# Editing a nanobody against a Sandaracinus amylolyticus protein

The target is the two-component hybrid sensor and regulator from Sandaracinus amylolyticus.

Target sequence: MQLEGITALVVDDHRDTLELAGMVLEWDGAHVLEAKSAEEALKLLDRNVVDVVVCDIYLPRLDGRAFVRELRRRHDQKREIPALAVSGDADPERVQLALDAGFDKFQAKPLDTDVLVEQVRRLVGR

Starting nanobody, numbered sequentially rather than by an antibody scheme: DVQLVESGGGLVQPGGSLRLSCAASESIVADNVMAWYRQGPGEQRELVAVIATGGYALYADSVKGRFTISRDNAKNMVYLLMSNLRPEDTAVYYCNRFRRGPWGQGTQVTVSS

The predicted pose of the binder on its target:
């Protein structure tokens, strides 16, 4: 399994996206933590080992760019966790804003399952 | 504890079809990602198909185009429609919530001429 031993945090307020990403990553051996909000995701980061984040840009209250800025502002090694941004809006300007905020890569919705696995694999150095 | 009862297995010829059923003892299907697994003789259990609560399904490469997973949330049931069966599909088939154990008895599928 390409992702055996990897813990992924998936952040999206839509159940369908959480389930799809979770199914795909777990099929390849990852342990998946799910969050429906940036606030929940930050709590999970505090309490768990996380090797990669897959995070929707459009979240209620604290959006994905604000989330990744908080991640990069941490004072521990978790600030280096690779982060993949996901959005239905793939406008190049919006993609650049996500990268500027601290995301390492971007993937447009609807998620391509093979691309998701490949991007996560590369981010975690597999 | 939730009980999952698999049924619908049997002996079929290559090219044949079977429909497997999975009944849950509690109303859990609507709220869970559900999966079918199989274990062939001397092999490790492997994932065959998985279906999200909203109906999105994923399949192992070996069964794509031949198998269809479905769910009936109102009846608390999961199904696996198997067509164009091959000898290598011979296995005990198990249903469960995705990546959950423990396992039930399963249902035997034997594809033999």
């Amino acid at each position: 399994m390409q992702l055996e031993g990897i813990t992924a945090l998936v952040v999206d307020d839509h159940r369908d996206t959480l389930e799809l990403a979770g199914m795909v990553l777990e099929w390849d051996g990852a342990h998946v933590l799910e969050a429906k909000s940036a606030e929940e995701a930050l709590k999970l980061l505090d309490r768990n080992v996380v090797d990669v984040v897959v995070c929707d840009i459009y979240l209620p209250r604290l959006d994905g760019r604000a989330f990744v800025r908080e991640l990069r502002r941490r004072h521990d090694q978790k600030r280096e966790i690779p982060a993949l941004a996901v959005s239905g809006d793939a406008d190049p300007e919006r993609v650049q804003l996500a990268l500027d905020a601290g995301f390492d890569k971007f993937q447009a919705k609807p998620l391509d399952t093979d691309v998701l696995v490949e991007q996560v694999r590369r981010l975690v150095g597999r | 504890d939730v009980q999952l009862v698999e049924s619908g297995g049997g002996l079929v010829q290559p090219g044949g079809s079977l429909r497997l059923s999975c009944a849950a003892s509690e109303s859990i299907v609507a709220d869970n990602v559900m999966a079918w697994y199989r274990q062939g003789p001397g092999e490790q259990r492997e994932l065959v198909a998985v279906i999200a609560t909203g109906g999105y399904a994923l399949y192992a490469d070996s069964v794509k185009g031949r198998f269809t997973i479905s769910r009936d949330n109102a009846k608390n049931m999961v199904y696996l429609l198997m067509s164009n069966l091959r000898p290598e599909d011979t296995a005990v088939y198990y249903c469960n919530r995705f990546r959950r154990g423990p396992w039930g008895q399963g249902t035997q599928v034997t594809v033999s001429s």

All structures and binding effects described here are computed predictions, not laboratory measurements.

1. In silico, the Ala52Thr/Arg99Trp candidate's affinity declines relative to the running best, here the starting design. In the binder's CDR2 loop, Thr52 meets target Met23 as alanine does. In CDR3, Trp99 stays against target Glu26 but lacks arginine's hydrogen bond to that residue's backbone. Binder Val33 and Leu58 also lose touch with target Met23 and Val24, respectively. Added bulk may unsettle the fit, though neither edit can be singled out.

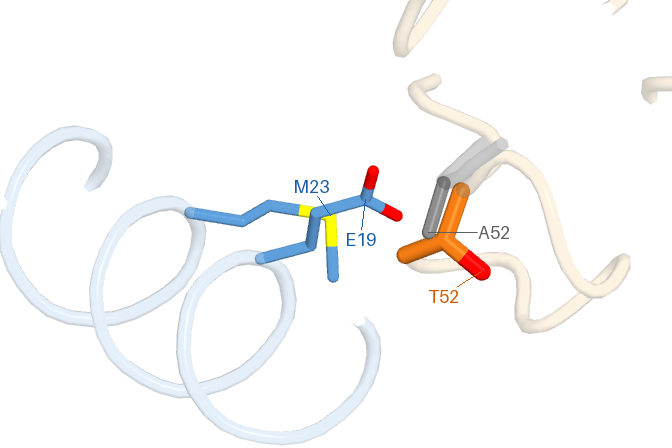
Ala52Thr, with the old side chain in gray, the new one in orange, and target Glu19 and Met23 in blue. These views use one predicted model apiece and draw its polar contacts as dashes; the text follows the consensus of the predictions, so the two can differ.

2. The Asp31Gln edit is predicted to be about neutral for binding. This CDR1 residue hydrogen-bonds to target Arg15 through its backbone both before and after, which may explain why removing the side chain's negative charge matters little. The starting design remains the running best.

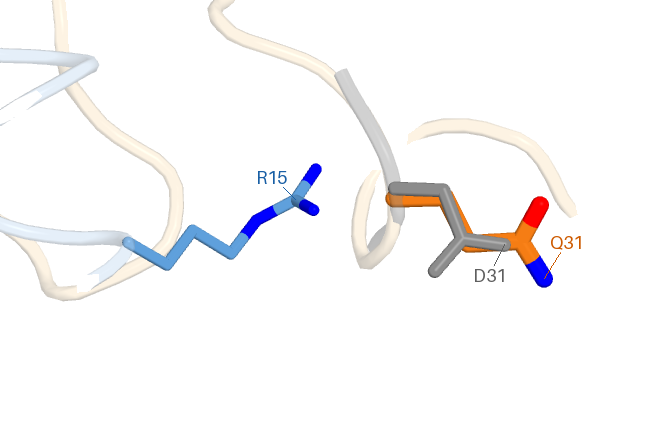
Asp31Gln, shown with target Arg15.

3. For modelled binding to the target, Val33Ile/Val50Ala/Ala52Ser is beneficial, and this candidate becomes the running best. In CDR1, the larger Ile33 keeps valine's contacts with target Glu19 and Met23. In CDR2, the smaller Ala50 gives up target Met23 but retains Trp27, while Ser52 stays against Met23. Binder Phe98 now also reaches target Trp27, and binder Asp31 loses its backbone bond to target Arg15. Redistributing side-chain volume may seat the binder better on this helical surface, but the credit belongs to the edits as a set.

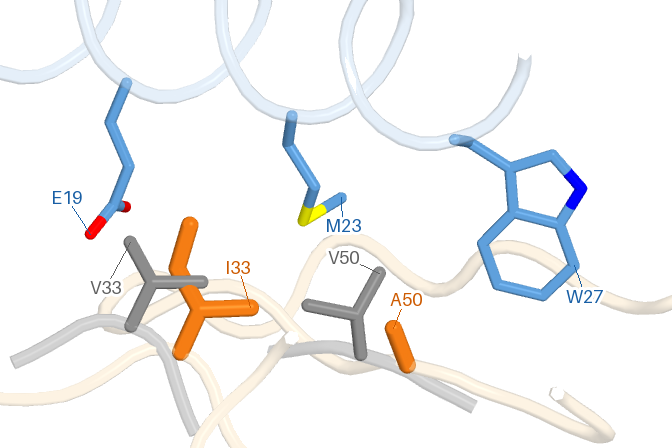
Val33Ile and Val50Ala, shown with target Glu19, Met23 and Trp27.

4. Within the binder's binding region, Ser52Ala/Phe98Tyr strongly disfavors predicted binding. Ala52 only grazes target Glu19 and Met23, whereas serine rests against Met23. In CDR3, Tyr98 trades phenylalanine's packing against target Met23, Glu26 and Trp27 for a hydrogen bond to Glu26. Binder Thr53 gains a hydrogen bond to target Asp16, and binder Arg99 swaps its bond to the target Glu26 backbone for a salt bridge with that residue. The new polar links apparently cannot repay the lost packing, and both edits are dropped.

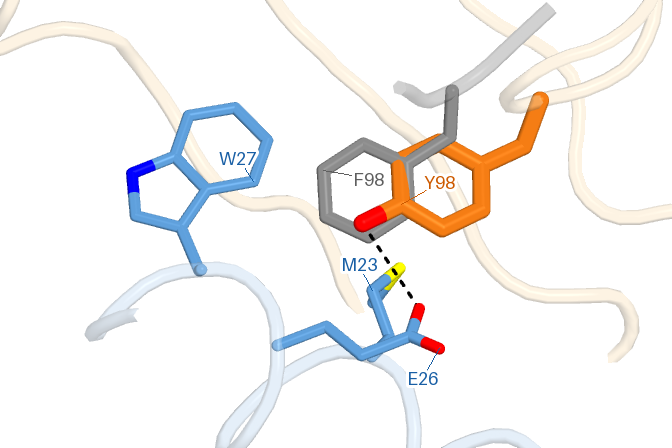
Phe98Tyr, shown with target Met23, Glu26 and Trp27.

5. On this prediction, Ser52Phe/Thr53Asn/Arg99Lys would make binding far weaker. In the running best, these binder positions engage target Met23, Glu19 and Glu26, respectively, with Thr53 of CDR2 hydrogen-bonding through both backbone and side chain. The candidate cannot be placed reliably on the target, so its contacts are unknown. Crowding by a ring at position 52 is one possible cause.

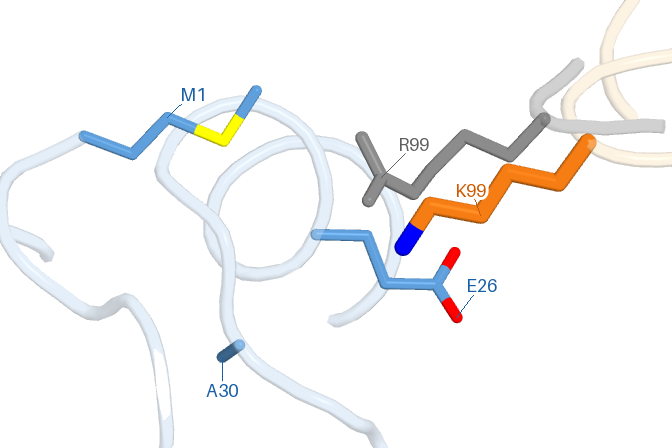
Arg99Lys, with the candidate laid onto the earlier design's pose, shown with target Met1, Glu26 and Ala30.

6. In silico, the Ile33Leu candidate's affinity falls below that of the running best. Both isomers lie against target Glu19 and Met23, so the contacts do not explain the decline. Isoleucine branches closer to the backbone, and that shape may suit the site better. Ile33 stays.

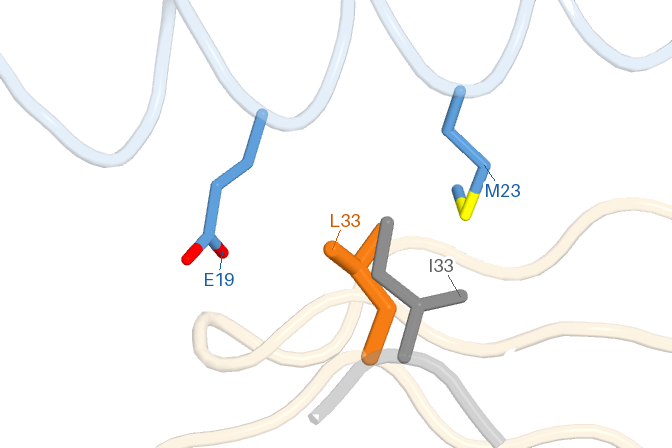
Ile33Leu, shown with target Glu19 and Met23.

7. The Thr53His/Leu58Phe edits are predicted to hurt binding severely. They replace the threonine bonded to target Glu19 and the CDR2 leucine that covers target Met23, Val24 and Trp27. No dependable bound arrangement emerges for the candidate. Histidine may be unable to reproduce threonine's compact hydrogen-bonding geometry, but the result does not show how Phe58 would fare alone.

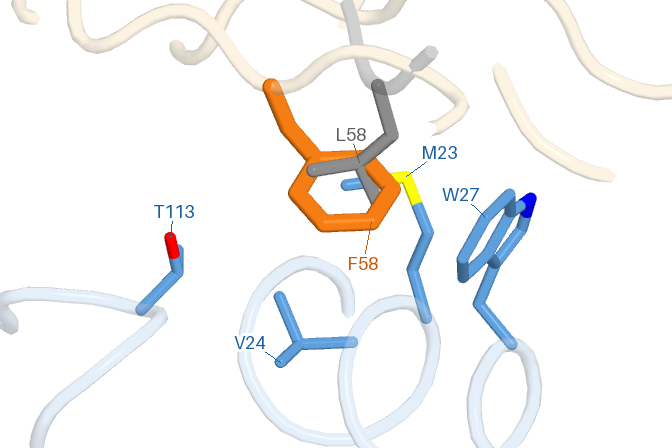
Leu58Phe, shown with target Met23, Val24, Trp27 and Thr113.

8. For computed binding to the target, Asp31Arg is roughly neutral. In the running best, Asp31 only brushes target Arg15, and Arg31 finds no lasting partner on the target. Tolerance of a charge reversal, like the earlier tolerance of glutamine, suggests that this side chain contributes little. Asp31 is retained.

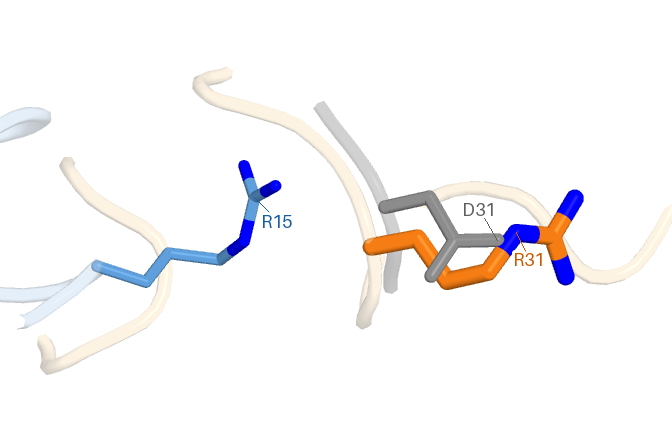
Asp31Arg, shown with target Arg15.

9. Within the binder's loops, Ser52Tyr/Phe98Tyr greatly disfavors predicted binding. The original serine meets target Met23, and the phenylalanine spans target Met23, Glu26 and Trp27, but the candidate's placement is too uncertain to assign new contacts. A bulky residue at 52 or an added hydroxyl at 98 could be responsible, and the paired edits leave that unresolved.

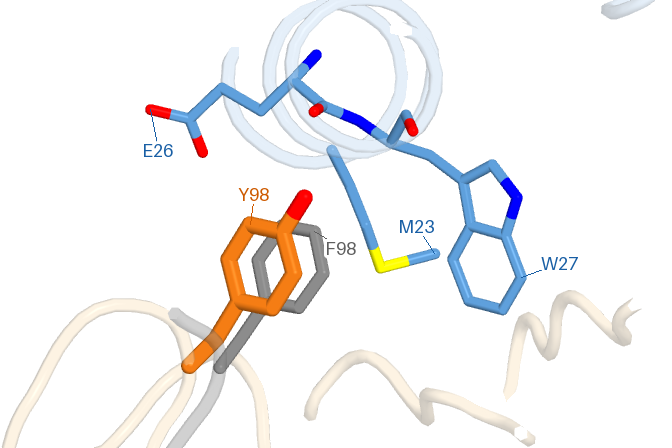
Phe98Tyr, with the candidate laid onto the earlier design's pose, shown with target Met23, Glu26 and Trp27.

10. On this prediction, Ser52Asp would make binding much weaker. Asp52 still touches target Met23, but binder Phe98 loses target Trp27. Binder Asp31 regains its backbone bond to target Arg15 and binder Arg99 forms a salt bridge with target Glu26, yet neither rescues the candidate. This lone edit shows that position 52 is sensitive, plausibly because a carboxylate is costly to bury against methionine and near the target's acidic Glu19.

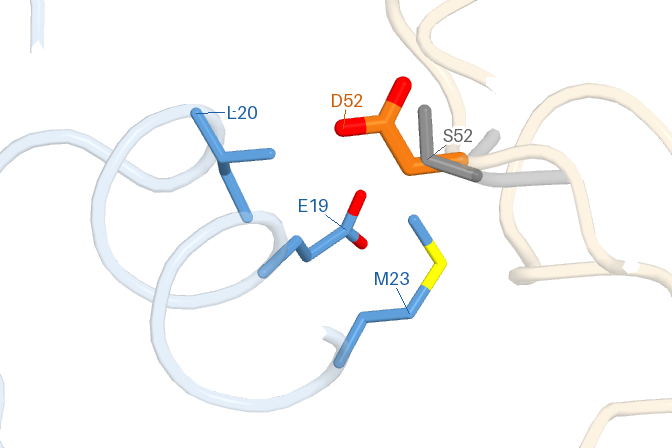
Ser52Asp, shown with target Glu19, Leu20 and Met23.

11. In silico, the Leu58Asn candidate's affinity declines relative to the running best. Asparagine keeps leucine's contact with target Trp27 but loses Met23 and Val24. Binder Tyr56 takes up contact with target Met23 as binder Ser52 leaves it, and the backbone bond from binder Asp31 to target Arg15 returns. A small polar amide is probably a poorer cover than leucine for this hydrophobic patch.

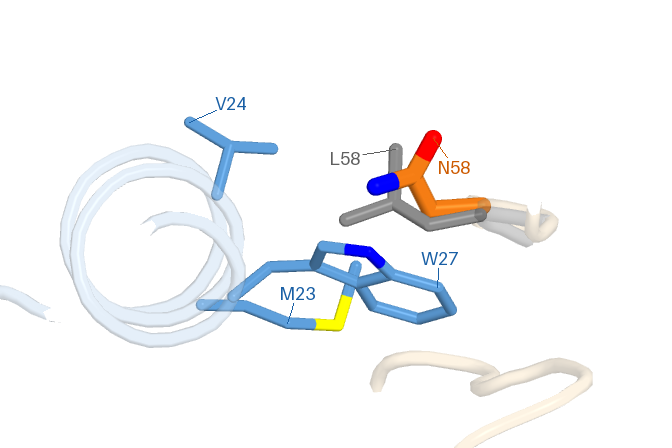
Leu58Asn, shown with target Met23, Val24 and Trp27.

12. The Thr53Ala/Leu58Val/Arg99Lys edits hurt modelled binding by a wide margin. Ala53 loses threonine's hydrogen bonds to target Glu19 and scarcely reaches it. The shorter Val58 keeps target Met23 and Trp27 but misses Val24, while Lys99 preserves arginine's contacts with target Glu26. Target Met23 meets binder Ala50 in place of Ser52, and binder Asp31 again bonds to target Arg15. The losses at 53 and 58 are the likeliest causes, although neither is isolated.

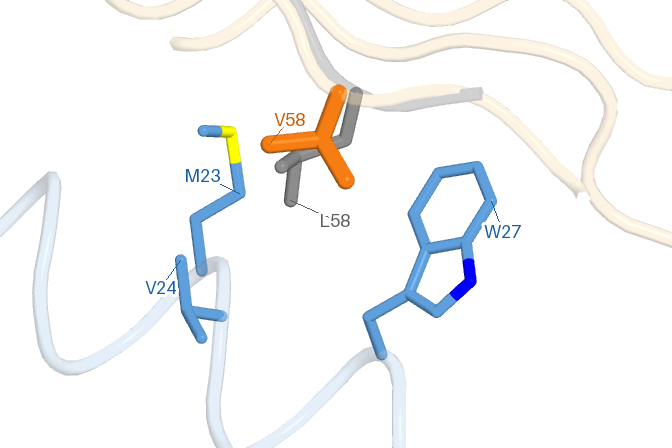
Leu58Val, shown with target Met23, Val24 and Trp27.

13. For predicted binding to the target, Arg99Leu is beneficial, and the edit joins the running best. Leucine gives up arginine's hydrogen bond to the backbone of target Glu26 but still lies against that residue. Glutamate has a nonpolar stretch beneath its charged tip, and leucine may fit there while avoiding the cost of ordering and partly dehydrating a long, charged side chain.

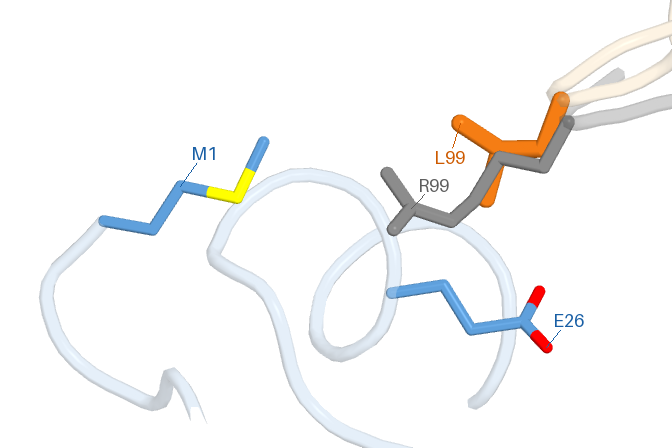
Arg99Leu, shown with target Met1 and Glu26.

14. Within the binder's CDR2, Gly54Ala/Leu58Tyr favors predicted binding, and both edits are carried forward. Gly54 only skims target Glu19, whereas Ala54 settles against target Asp16. Tyr58 relinquishes leucine's contact with target Met23, keeps Val24 and Trp27, and extends to Thr113. Binder framework residue Lys64 also gains a salt bridge with target Asp114. The wider footprint may account for the gain, though each edit's share is unknown.

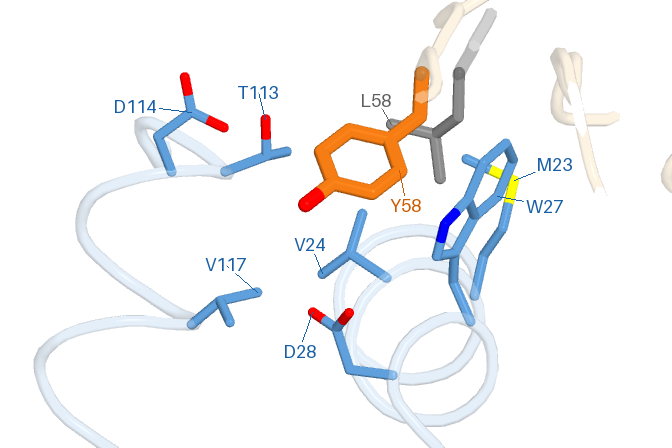
Leu58Tyr, shown with target residues including Met23, Val24, Trp27, Thr113 and Asp114.

15. On this prediction, Ile33His would make binding far weaker than in the running best. Histidine still meets target Glu19 and Met23, but binder Thr53 loses both its backbone hydrogen bond and its packing with Glu19. A new contact between binder Tyr56 and target Asp16 does not compensate. The polar ring seems to fit poorly where isoleucine sits, disturbing a neighbor's hold on the target.

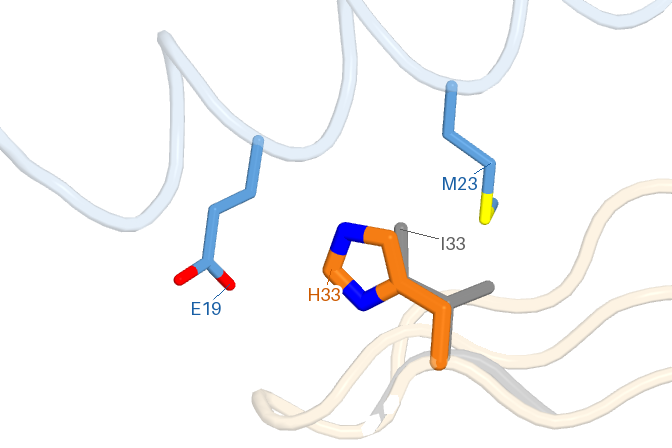
Ile33His, shown with target Glu19 and Met23.

16. In silico, the Leu99Ile candidate's affinity drops relative to the running best. Either side chain rests against target Glu26, so the contacts leave the difference unexplained. As at position 33, branching may matter, although here leucine is the preferred isomer and is kept.

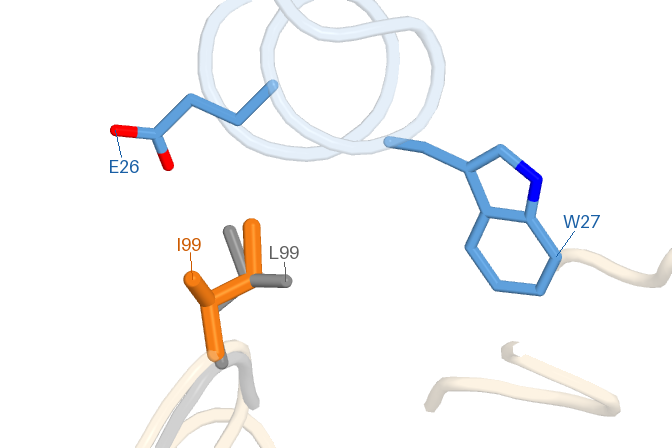
Leu99Ile, shown with target Glu26 and Trp27.

The best design overall is candidate 14, which carries Val33Ile/Val50Ala/Ala52Ser/Gly54Ala/Leu58Tyr/Arg99Leu. It is predicted to bind far better than the starting design, and its interface is modelled with confidence.

Final sequence: DVQLVESGGGLVQPGGSLRLSCAASESIVADNIMAWYRQGPGEQRELVAAISTAGYAYYADSVKGRFTISRDNAKNMVYLLMSNLRPEDTAVYYCNRFLRGPWGQGTQVTVSS

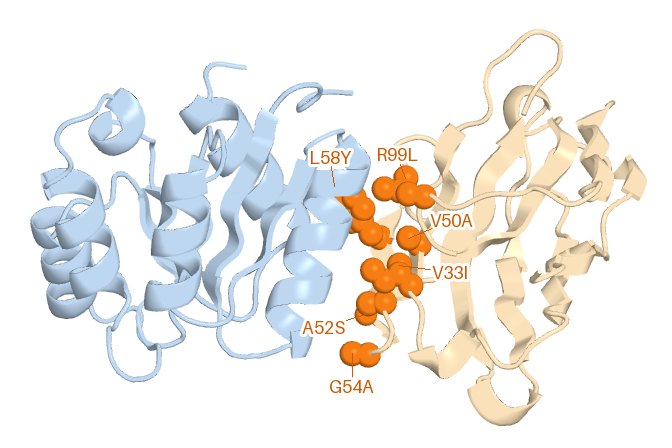
The whole final complex, with the target in pale blue, the binder in pale orange, and side chains that differ from the start as orange spheres.

Against this target, the predictions favor a binder that closely covers the hydrophobic helical patch of Leu20, Met23, Val24 and Trp27 and hydrogen-bonds to the adjacent Glu19. On the binder, this means isoleucine at 33 and a small, uncharged serine at 52 against target Met23, threonine at 53 bonding to target Glu19, and phenylalanine at 98 across target Met23, Glu26 and Trp27. Binder Ala50 and framework Leu47 add nonpolar contact with target Trp27, while binder Tyr56 covers target Leu20. At 99, leucine is preferred to arginine or isoleucine, even beside a glutamate. Alanine at 54 and tyrosine at 58 are favored as a pair, reaching target Asp16 and Thr113, with binder Lys64 pairing with target Asp114. Position 31 tolerates acidic, neutral and basic side chains.

The predictions argue against leucine or histidine at binder position 33, aspartate at 52 and asparagine at 58. Aromatic rings at 52, replacements for Thr53 and tyrosine at 98 also look unfavorable, though they appear only alongside other edits. Overall, the predictions favor well-fitted side chains and an intact hold on target Glu19 over extra polar bonds gained at the expense of packing.